User: The target is a CASTOR ACT domain-containing protein from Actinomycetes.

Target sequence: MPREYSVTITPQILRVLPGRHAIVAGRPSQGDEVAAFVDAPDDPTTVREARAGEETWRAISSHGSAHGLETAGMTASLLVPLAAADVGVFVTSTSRADLVHVAEAQLDLAVTALTEAGHVVER

Starting antibody Fv, numbered sequentially along each chain: VH: EVQLVQSGPELKKPGASVKVSCKASGYNSTIHRVNWVRQAPGQGLEWMGWINAYINQLTYADDFKGRFVFSLDTSVSTAYLQISSLKAEDTAVYYCERIAEYSNWGQGTLVTVSS VL: DIQVTQSPSSLSASVGDRVTITCITSTDVRKMLNWYQQKPGKVPKLLISGAYILQPGVPSRFSGSGSGTDFTLTISSLQPEDVATYYCLQFLTDPSTFGQGTKVEIK

Predicted structure:
């Protein structure tokens, strides 16, 4: 039998955070306003406040729905509708929530896709 | 503003079928997720289920499994509810609700089933 | 299925009164509860999403609160145009479930 895609969407309260970020290769520099740093040995990546002329990314947080690690499908519930709408993402997480960055140019599309999937999005 | 326009009232005999349409129109009138809600005369709202074209998924509440079929044609921004083998207890107003940035409701379609 | 019970089933109050409507769910639905208004002869309208988020164009006299199993819709000062039946809907788990409704009238 062909394998069919099946993901249950678990609704969450999401919030678009106010910061405008750039996602850049490398470690943070002194003076950067850093939102996240991924210390991957071969590909360190910094999320920081965007500067003039840089592509701007916006964070969508699931912090309003805070959940434990044992709740299955919480991250997939965000990523599936975004992928179905062809929205590019950069995914990070905190101990209690996901922090999904989308390009500013795609923010309205992302909010619509998440809302159509059953989430509540607070701007 | 998106408007949802449903097909007109239907008078049917038991055993017949009916197909209710729900067409979205206006600026930004894409339709990917539709909830269906029933309201029998003088009664409260009853959630029937939903169709979501983004994830190609259907859900029916238990009382609506079998004779009730949702479908969605995104190319003409129209959702459909088909009810087969109509029974007198199917007499109700049927609403569609489109969910995007806003919740929009159709005007309702009265389906009357009587001998 | 998650059971949703509203109270009261109906109420009658004077213009200016504070009105409180309660929904209780059979299991924890976190904040995944909406409030709807249906005025007589009209279609339903979403008032509050996610327990507390007021929808655009809804007067600020409406508010929602609660989490888990106990939820409240409050009208701080009842107005004549608020005559309606109010419904809550849980949407954490399919199937979503409506409460039975609360009819609000003016004396």

Model: Every structure and effect on binding here comes from computation, not experiment.

User: Would heavy Arg33Thr, Ile55Met and Ile99His be a step backward for this binder?

Model: No, a predicted step forward, and this mutant becomes the baseline. In CDR-H1, heavy Arg33 only rests against target Glu116, whereas threonine hydrogen-bonds to its side chain and backbone. In CDR-H2, Met55 keeps isoleucine's contact with target Ile9, adds Val7 and Val80, and forms a backbone hydrogen bond with Val7. In CDR-H3, His99 largely gives up isoleucine's contact with target Thr115. The new bonds and nonpolar packing plausibly help, but no single mutation can take the credit.

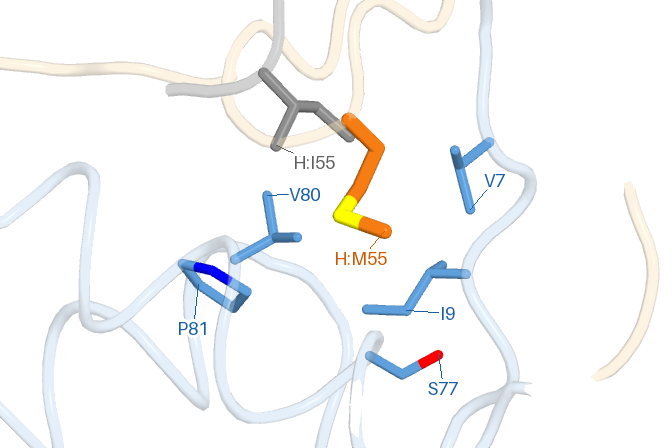
Heavy Ile55Met near target Val7, Ile9 and Val80, with the old side chain gray, the new one orange and target residues blue. The close-ups each come from a single predicted structure, whose polar contacts are dashed; the text counts only contacts that most of the models share.

User: Predict the direction in which heavy Arg98Tyr with light Leu92Gln shifts affinity.

Model: Upward; affinity likely rises, and both mutations join the baseline. Heavy position 98 in CDR-H3 trades a salt bridge with target Glu116 for a hydrogen bond, while still lying against it. Light position 92 in CDR-L3 only grazes target Pro11 before and after. Tyrosine may fit beside the glutamate better than arginine, though its effect is not isolated.

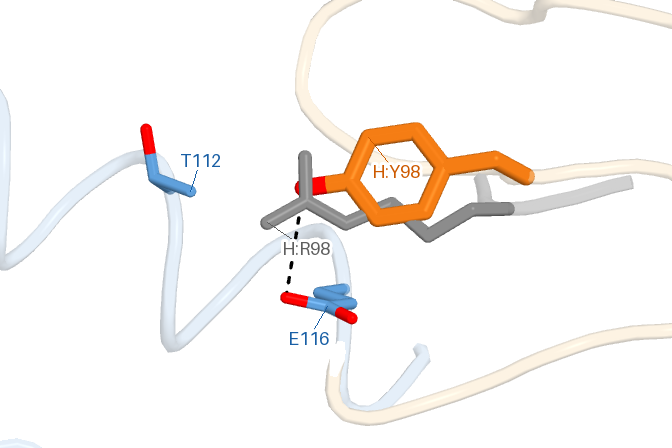
Heavy Arg98Tyr with target Thr112 and Glu116.

User: Give me a call on heavy Asn52His and Ala100Pro with light Gly50Ile: keep, cut, or indifferent?

Model: Cut; predicted binding worsens sharply. Heavy His52 leans on target Glu116 but loses asparagine's hydrogen bond to the Ala117 backbone. Heavy Pro100 touches target Thr115 as well as Glu116, and light Ile50 presses on target Ile13 and Val120, which glycine scarcely reaches. Despite this added packing, heavy Thr33 loses two hydrogen bonds to Glu116, while heavy His32 gains one. Proline may distort CDR-H3, but any of the three could be responsible.

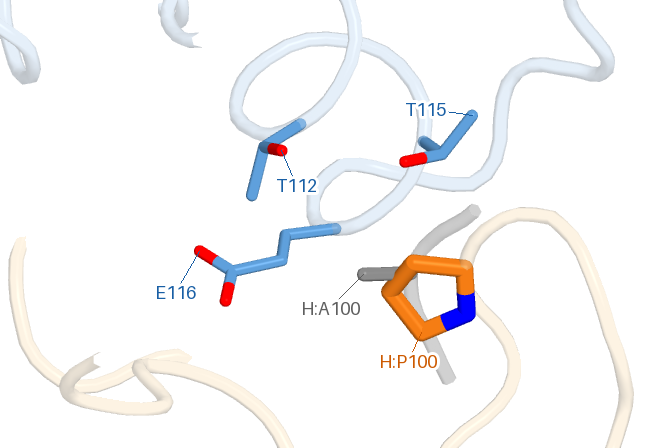
Heavy Ala100Pro with target Thr112, Thr115 and Glu116.

User: Is light Ile53Met a favourable change for binding?

Model: Neutral in the prediction, so the baseline stays. This CDR-L2 isoleucine sits against target Glu122. The longer methionine keeps that contact and also reaches target Ile13 and Val120, yet the extra contact brings no clear benefit.

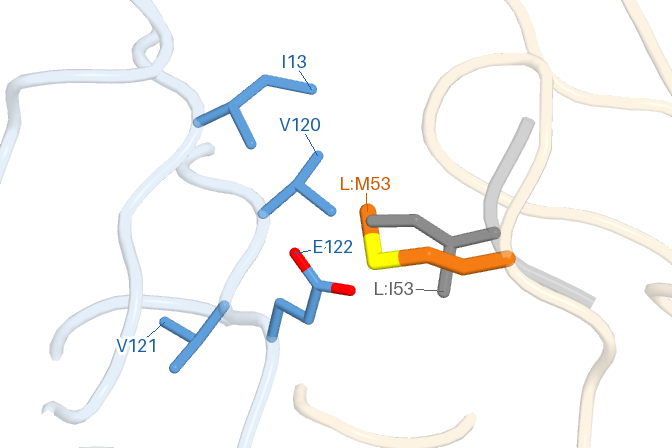
Light Ile53Met with target Ile13, Val120 and Glu122.

User: Does the mutant with heavy Gln57His, heavy Ala100Pro and light Ile53Tyr lose affinity?

Model: Yes, a great deal of predicted affinity is lost. Heavy His57 drops glutamine's faint contact with target residues 7 to 9, and heavy Pro100 loses alanine's contact with target Glu116. Light Tyr53 adds target Ile13 to its Glu122 contact, but neighbouring light Tyr52 stops hydrogen-bonding to Glu122. Heavy Thr33 again loses two bonds to Glu116. Proline is common to both large drops, which makes it a suspect without proving the case.

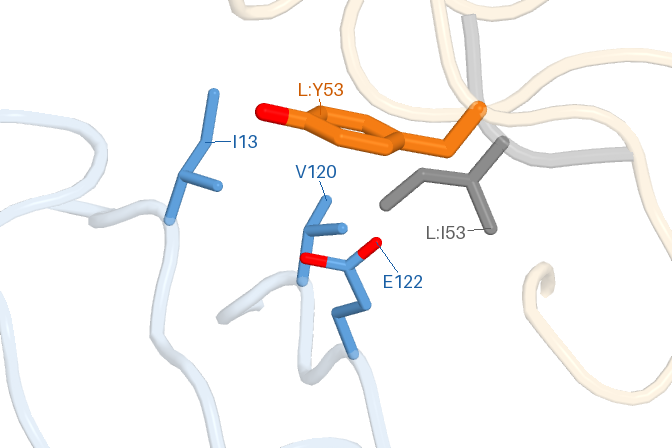
Light Ile53Tyr with target Ile13, Val120 and Glu122.

User: If we make heavy Tyr54Phe, Gln57Phe and Tyr98Lys, do we lose affinity?

Model: Yes, predicted affinity falls. Heavy Tyr54 in CDR-H2 covers target Pro81, Ala84, Ala113, Glu116 and Ala117, and hydrogen-bonds to Glu116. Phenylalanine lacks the hydroxyl and contacts only Ala84 and Ala85. Heavy Phe57 settles against target Ile9, and heavy Lys98 replaces tyrosine's hydrogen bond and packing with a salt bridge to Glu116. Heavy His32 and Thr33 also lose bonds to Glu116, so the charge pair apparently cannot make up for the wider losses.

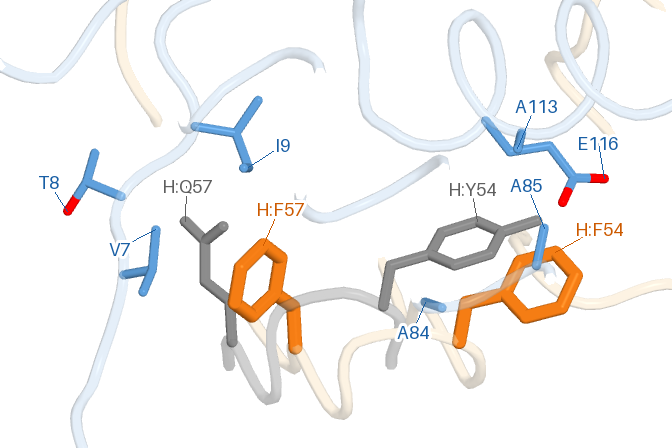
Heavy Tyr54Phe and Gln57Phe with target Ile9, Ala84, Ala85 and Glu116.

User: Would light Ser49Gly and Ile53Leu set the binder back?

Model: No, the prediction is more like standing still, and neither is carried forward. Light Ser49, a framework residue, only brushes target Val120, so glycine gives up little. Leucine rests on target Glu122 just as isoleucine does. Heavy CDR-H2 gains hydrogen bonds to the target backbone at Tyr5, Val7 and Ile9, with no net benefit.

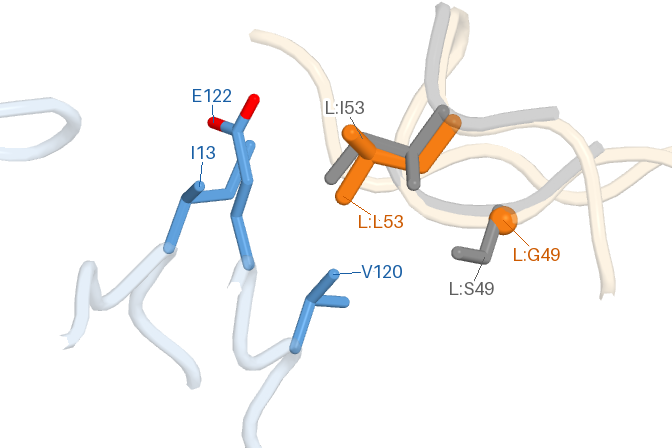
Light Ile53Leu and Ser49Gly with target Ile13, Val120 and Glu122.

User: Which way does light Gln92Arg shift affinity?

Model: Downward; affinity likely drops. Both side chains hardly touch target Pro11, so direct contact doesn't explain it. However, light Arg30 loses its hydrogen bond to the Pro11 backbone, and light Ile53 comes away from target Glu122. The long, positively charged side chain may unsettle the light-chain loops.

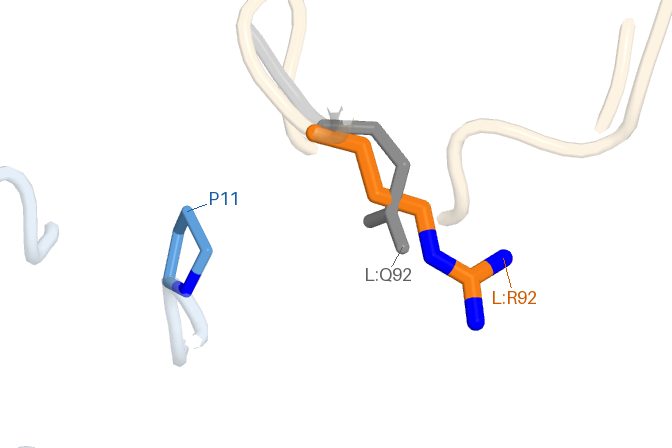
Light Gln92Arg with target Pro11.

User: What's your call on heavy Ala100Leu: keep, cut, or indifferent?

Model: Cut; modelled binding worsens. Alanine sits against target Glu116, whereas leucine only skims Thr112 and Thr115. Next door, heavy Glu101 loses its backbone hydrogen bond to Thr115, and heavy Thr33 loses a bond to Glu116. This lone mutation suggests that a larger side chain fits poorly against the target helix here.

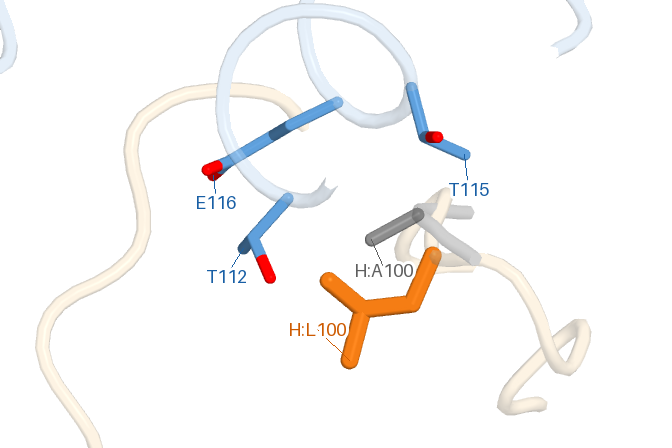
Heavy Ala100Leu with target Thr112, Thr115 and Glu116.

User: Could you say whether heavy Tyr54Asp is favourable?

Model: No, it is predicted to be strongly unfavourable. Tyrosine spans a largely nonpolar patch around target Pro81, Ala84, Ala113 and Ala117, and bonds to Glu116. With aspartate, the complex cannot be modelled reliably, so there are no new contacts to describe. Removing the ring and placing a negative charge near Glu116 is a plausible cause.

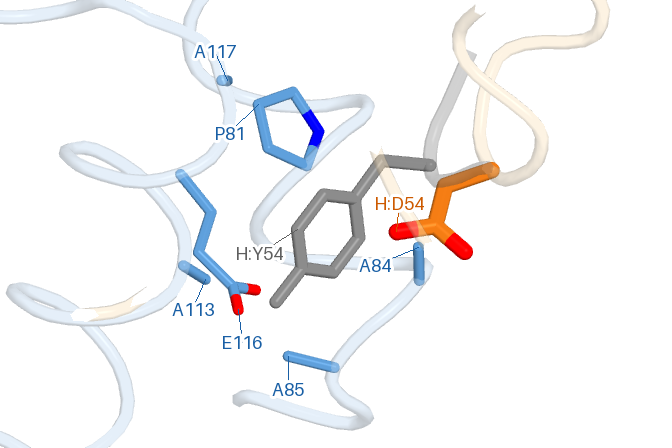
Heavy Tyr54Asp with target Pro81, Ala84, Ala113, Glu116 and Ala117.

User: Does the heavy Asn52Tyr mutant lose affinity for the target?

Model: No, it gains predicted affinity and becomes the baseline. This CDR-H2 asparagine makes a hydrogen bond to the backbone of target Ala117, while tyrosine lies against both Glu116 and Ala117. Heavy His32 gains a hydrogen bond and packing with Glu116, as heavy Thr33 loses two bonds and heavy Ala100 loosens its contact. Broad aromatic coverage seems worth more than asparagine's bond, and those Thr33 bonds appear dispensable.

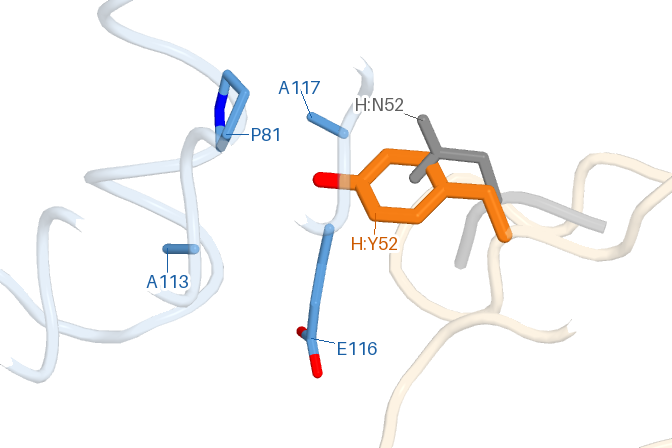
Heavy Asn52Tyr with target Pro81, Glu116 and Ala117.

User: If we make heavy Tyr98Phe and Ala100Tyr, do we lose affinity?

Model: Yes, predicted affinity falls steeply. Without the hydroxyl, heavy Phe98 loses both the hydrogen bond and the packing with target Glu116. Heavy Tyr100 presses on target Thr112, which alanine only grazes, and light Tyr52 loses its bond to target Glu122. The missing hydroxyl and the bulk at position 100 may both contribute.

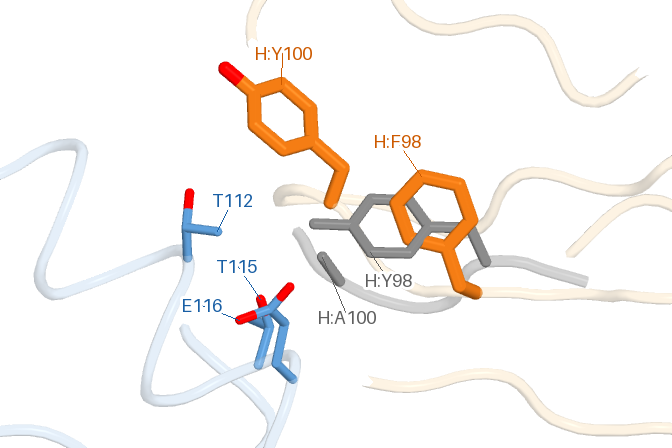
Heavy Ala100Tyr and Tyr98Phe with target Thr112, Thr115 and Glu116.

User: Would heavy Tyr52Asn, Tyr98Arg and His99Thr be a step backward?

Model: Yes, predicted binding worsens. Heavy Asn52 recovers its bond to the target Ala117 backbone but surrenders the ring's packing. Heavy Arg98 restores the salt bridge to target Glu116, and heavy Thr99 makes a backbone hydrogen bond to that residue, which histidine scarcely touches. Heavy His32 loses contacts with Glu116 while Thr33 gains bonds. The result is consistent with the two tyrosines serving better than these polar links, though Thr99's share is unknown.

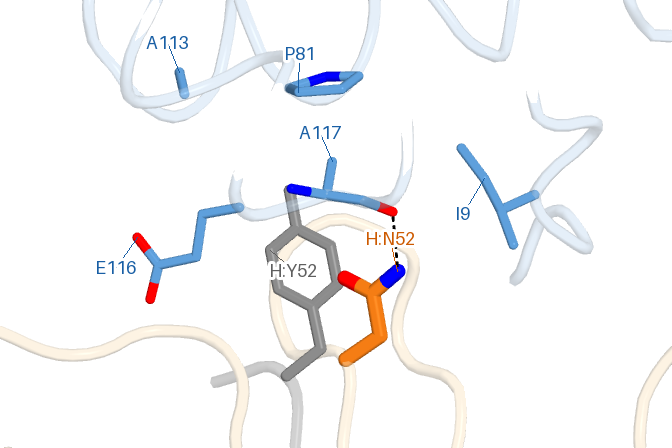
Heavy Tyr52Asn with target Pro81, Glu116 and Ala117.

User: Predict how heavy Tyr98Lys with light Lys31Leu and Ser49Leu shifts affinity.

Model: Downward; affinity likely drops. Heavy Lys98 only just reaches target Glu116, with neither tyrosine's hydrogen bond nor a salt bridge, and heavy His32 loses its backbone bond there. Light Leu31 in CDR-L1 touches target Ile13 as lysine does, and light Leu49 firms up the contact with target Val120. The weaker hold on Glu116 is a likely cause, though the leucines cannot be cleared.

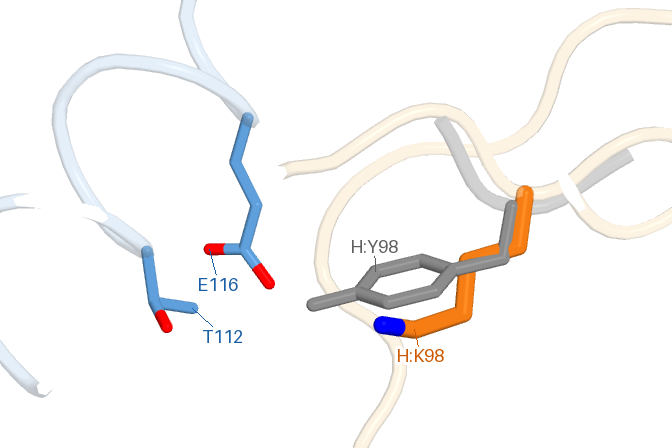
Heavy Tyr98Lys with target Thr112 and Glu116.

User: Give me a call on heavy Tyr52Trp and Tyr54Val: keep, cut, or indifferent?

Model: Indifferent; predicted binding is flat, so the baseline stays. Tryptophan keeps the contact with target Ala117 and exchanges Glu116 for Ile9 and Pro81. Valine keeps target Ala84 but loses Ala85. The larger ring may compensate for the smaller neighbour, and tyrosine at heavy position 54 seems replaceable in this setting.

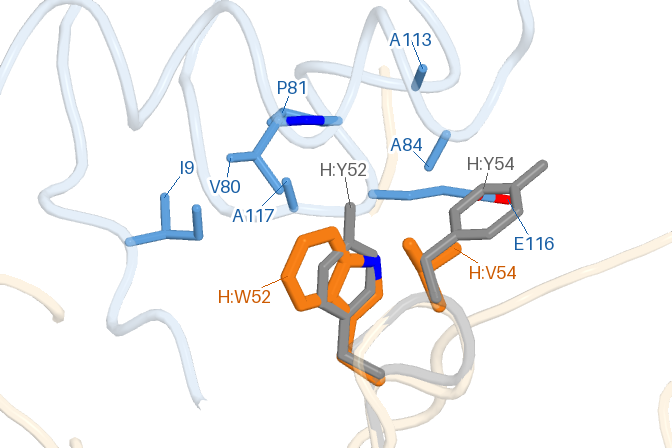
Heavy Tyr52Trp and Tyr54Val with target Ile9, Pro81, Ala84, Glu116 and Ala117.

User: Which design is best overall, and what does this target want from a binder?

Model: The best carries heavy Arg33Thr, Asn52Tyr, Ile55Met, Arg98Tyr and Ile99His with light Leu92Gln. It is predicted to bind far better than the start, with a confidently modelled interface.

Final sequence: VH: EVQLVQSGPELKKPGASVKVSCKASGYNSTIHTVNWVRQAPGQGLEWMGWIYAYMNQLTYADDFKGRFVFSLDTSVSTAYLQISSLKAEDTAVYYCEYHAEYSNWGQGTLVTVSS VL: DIQVTQSPSSLSASVGDRVTITCITSTDVRKMLNWYQQKPGKVPKLLISGAYILQPGVPSRFSGSGSGTDFTLTISSLQPEDVATYYCLQFQTDPSTFGQGTKVEIK

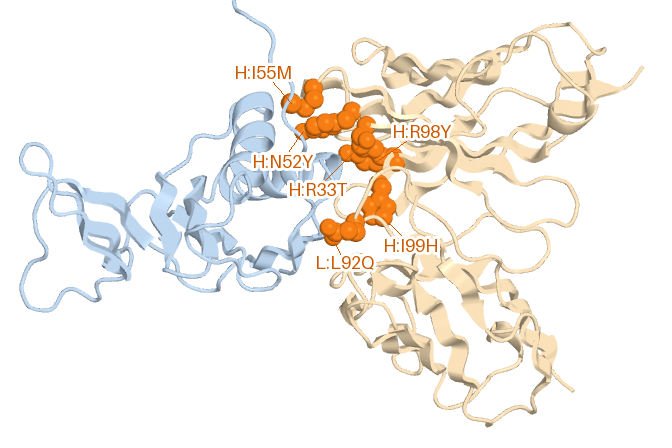
The whole final complex, with the target pale blue, the binder pale orange and side chains that differ from the start as orange spheres.

The predictions favour surrounding target Glu116 with side chains that pack against it, some also donating hydrogen bonds: heavy His32, Thr33, Tyr52 and Tyr98. The clearest single gain is tyrosine at heavy 52, which also covers target Ala117. Uncharged residues with nonpolar surface suit heavy 54, beside target Ala84 and Ala85, and heavy 55, beside target Val7 and Val80. Heavy Glu101, never varied, supplies a salt bridge to target Arg123.

On the light chain, Arg30, Lys31, Met32 and Phe91 hold target Pro11 to Ile13 and Val120, while Tyr52 hydrogen-bonds to target Glu122. Light 53 accepts isoleucine, methionine or leucine.

The predictions favour keeping heavy 100 as a small alanine and avoiding aspartate at heavy 54 and arginine at light 92. They also lean against replacing heavy Tyr98 with lysine, arginine or phenylalanine, although each of those comes with other mutations.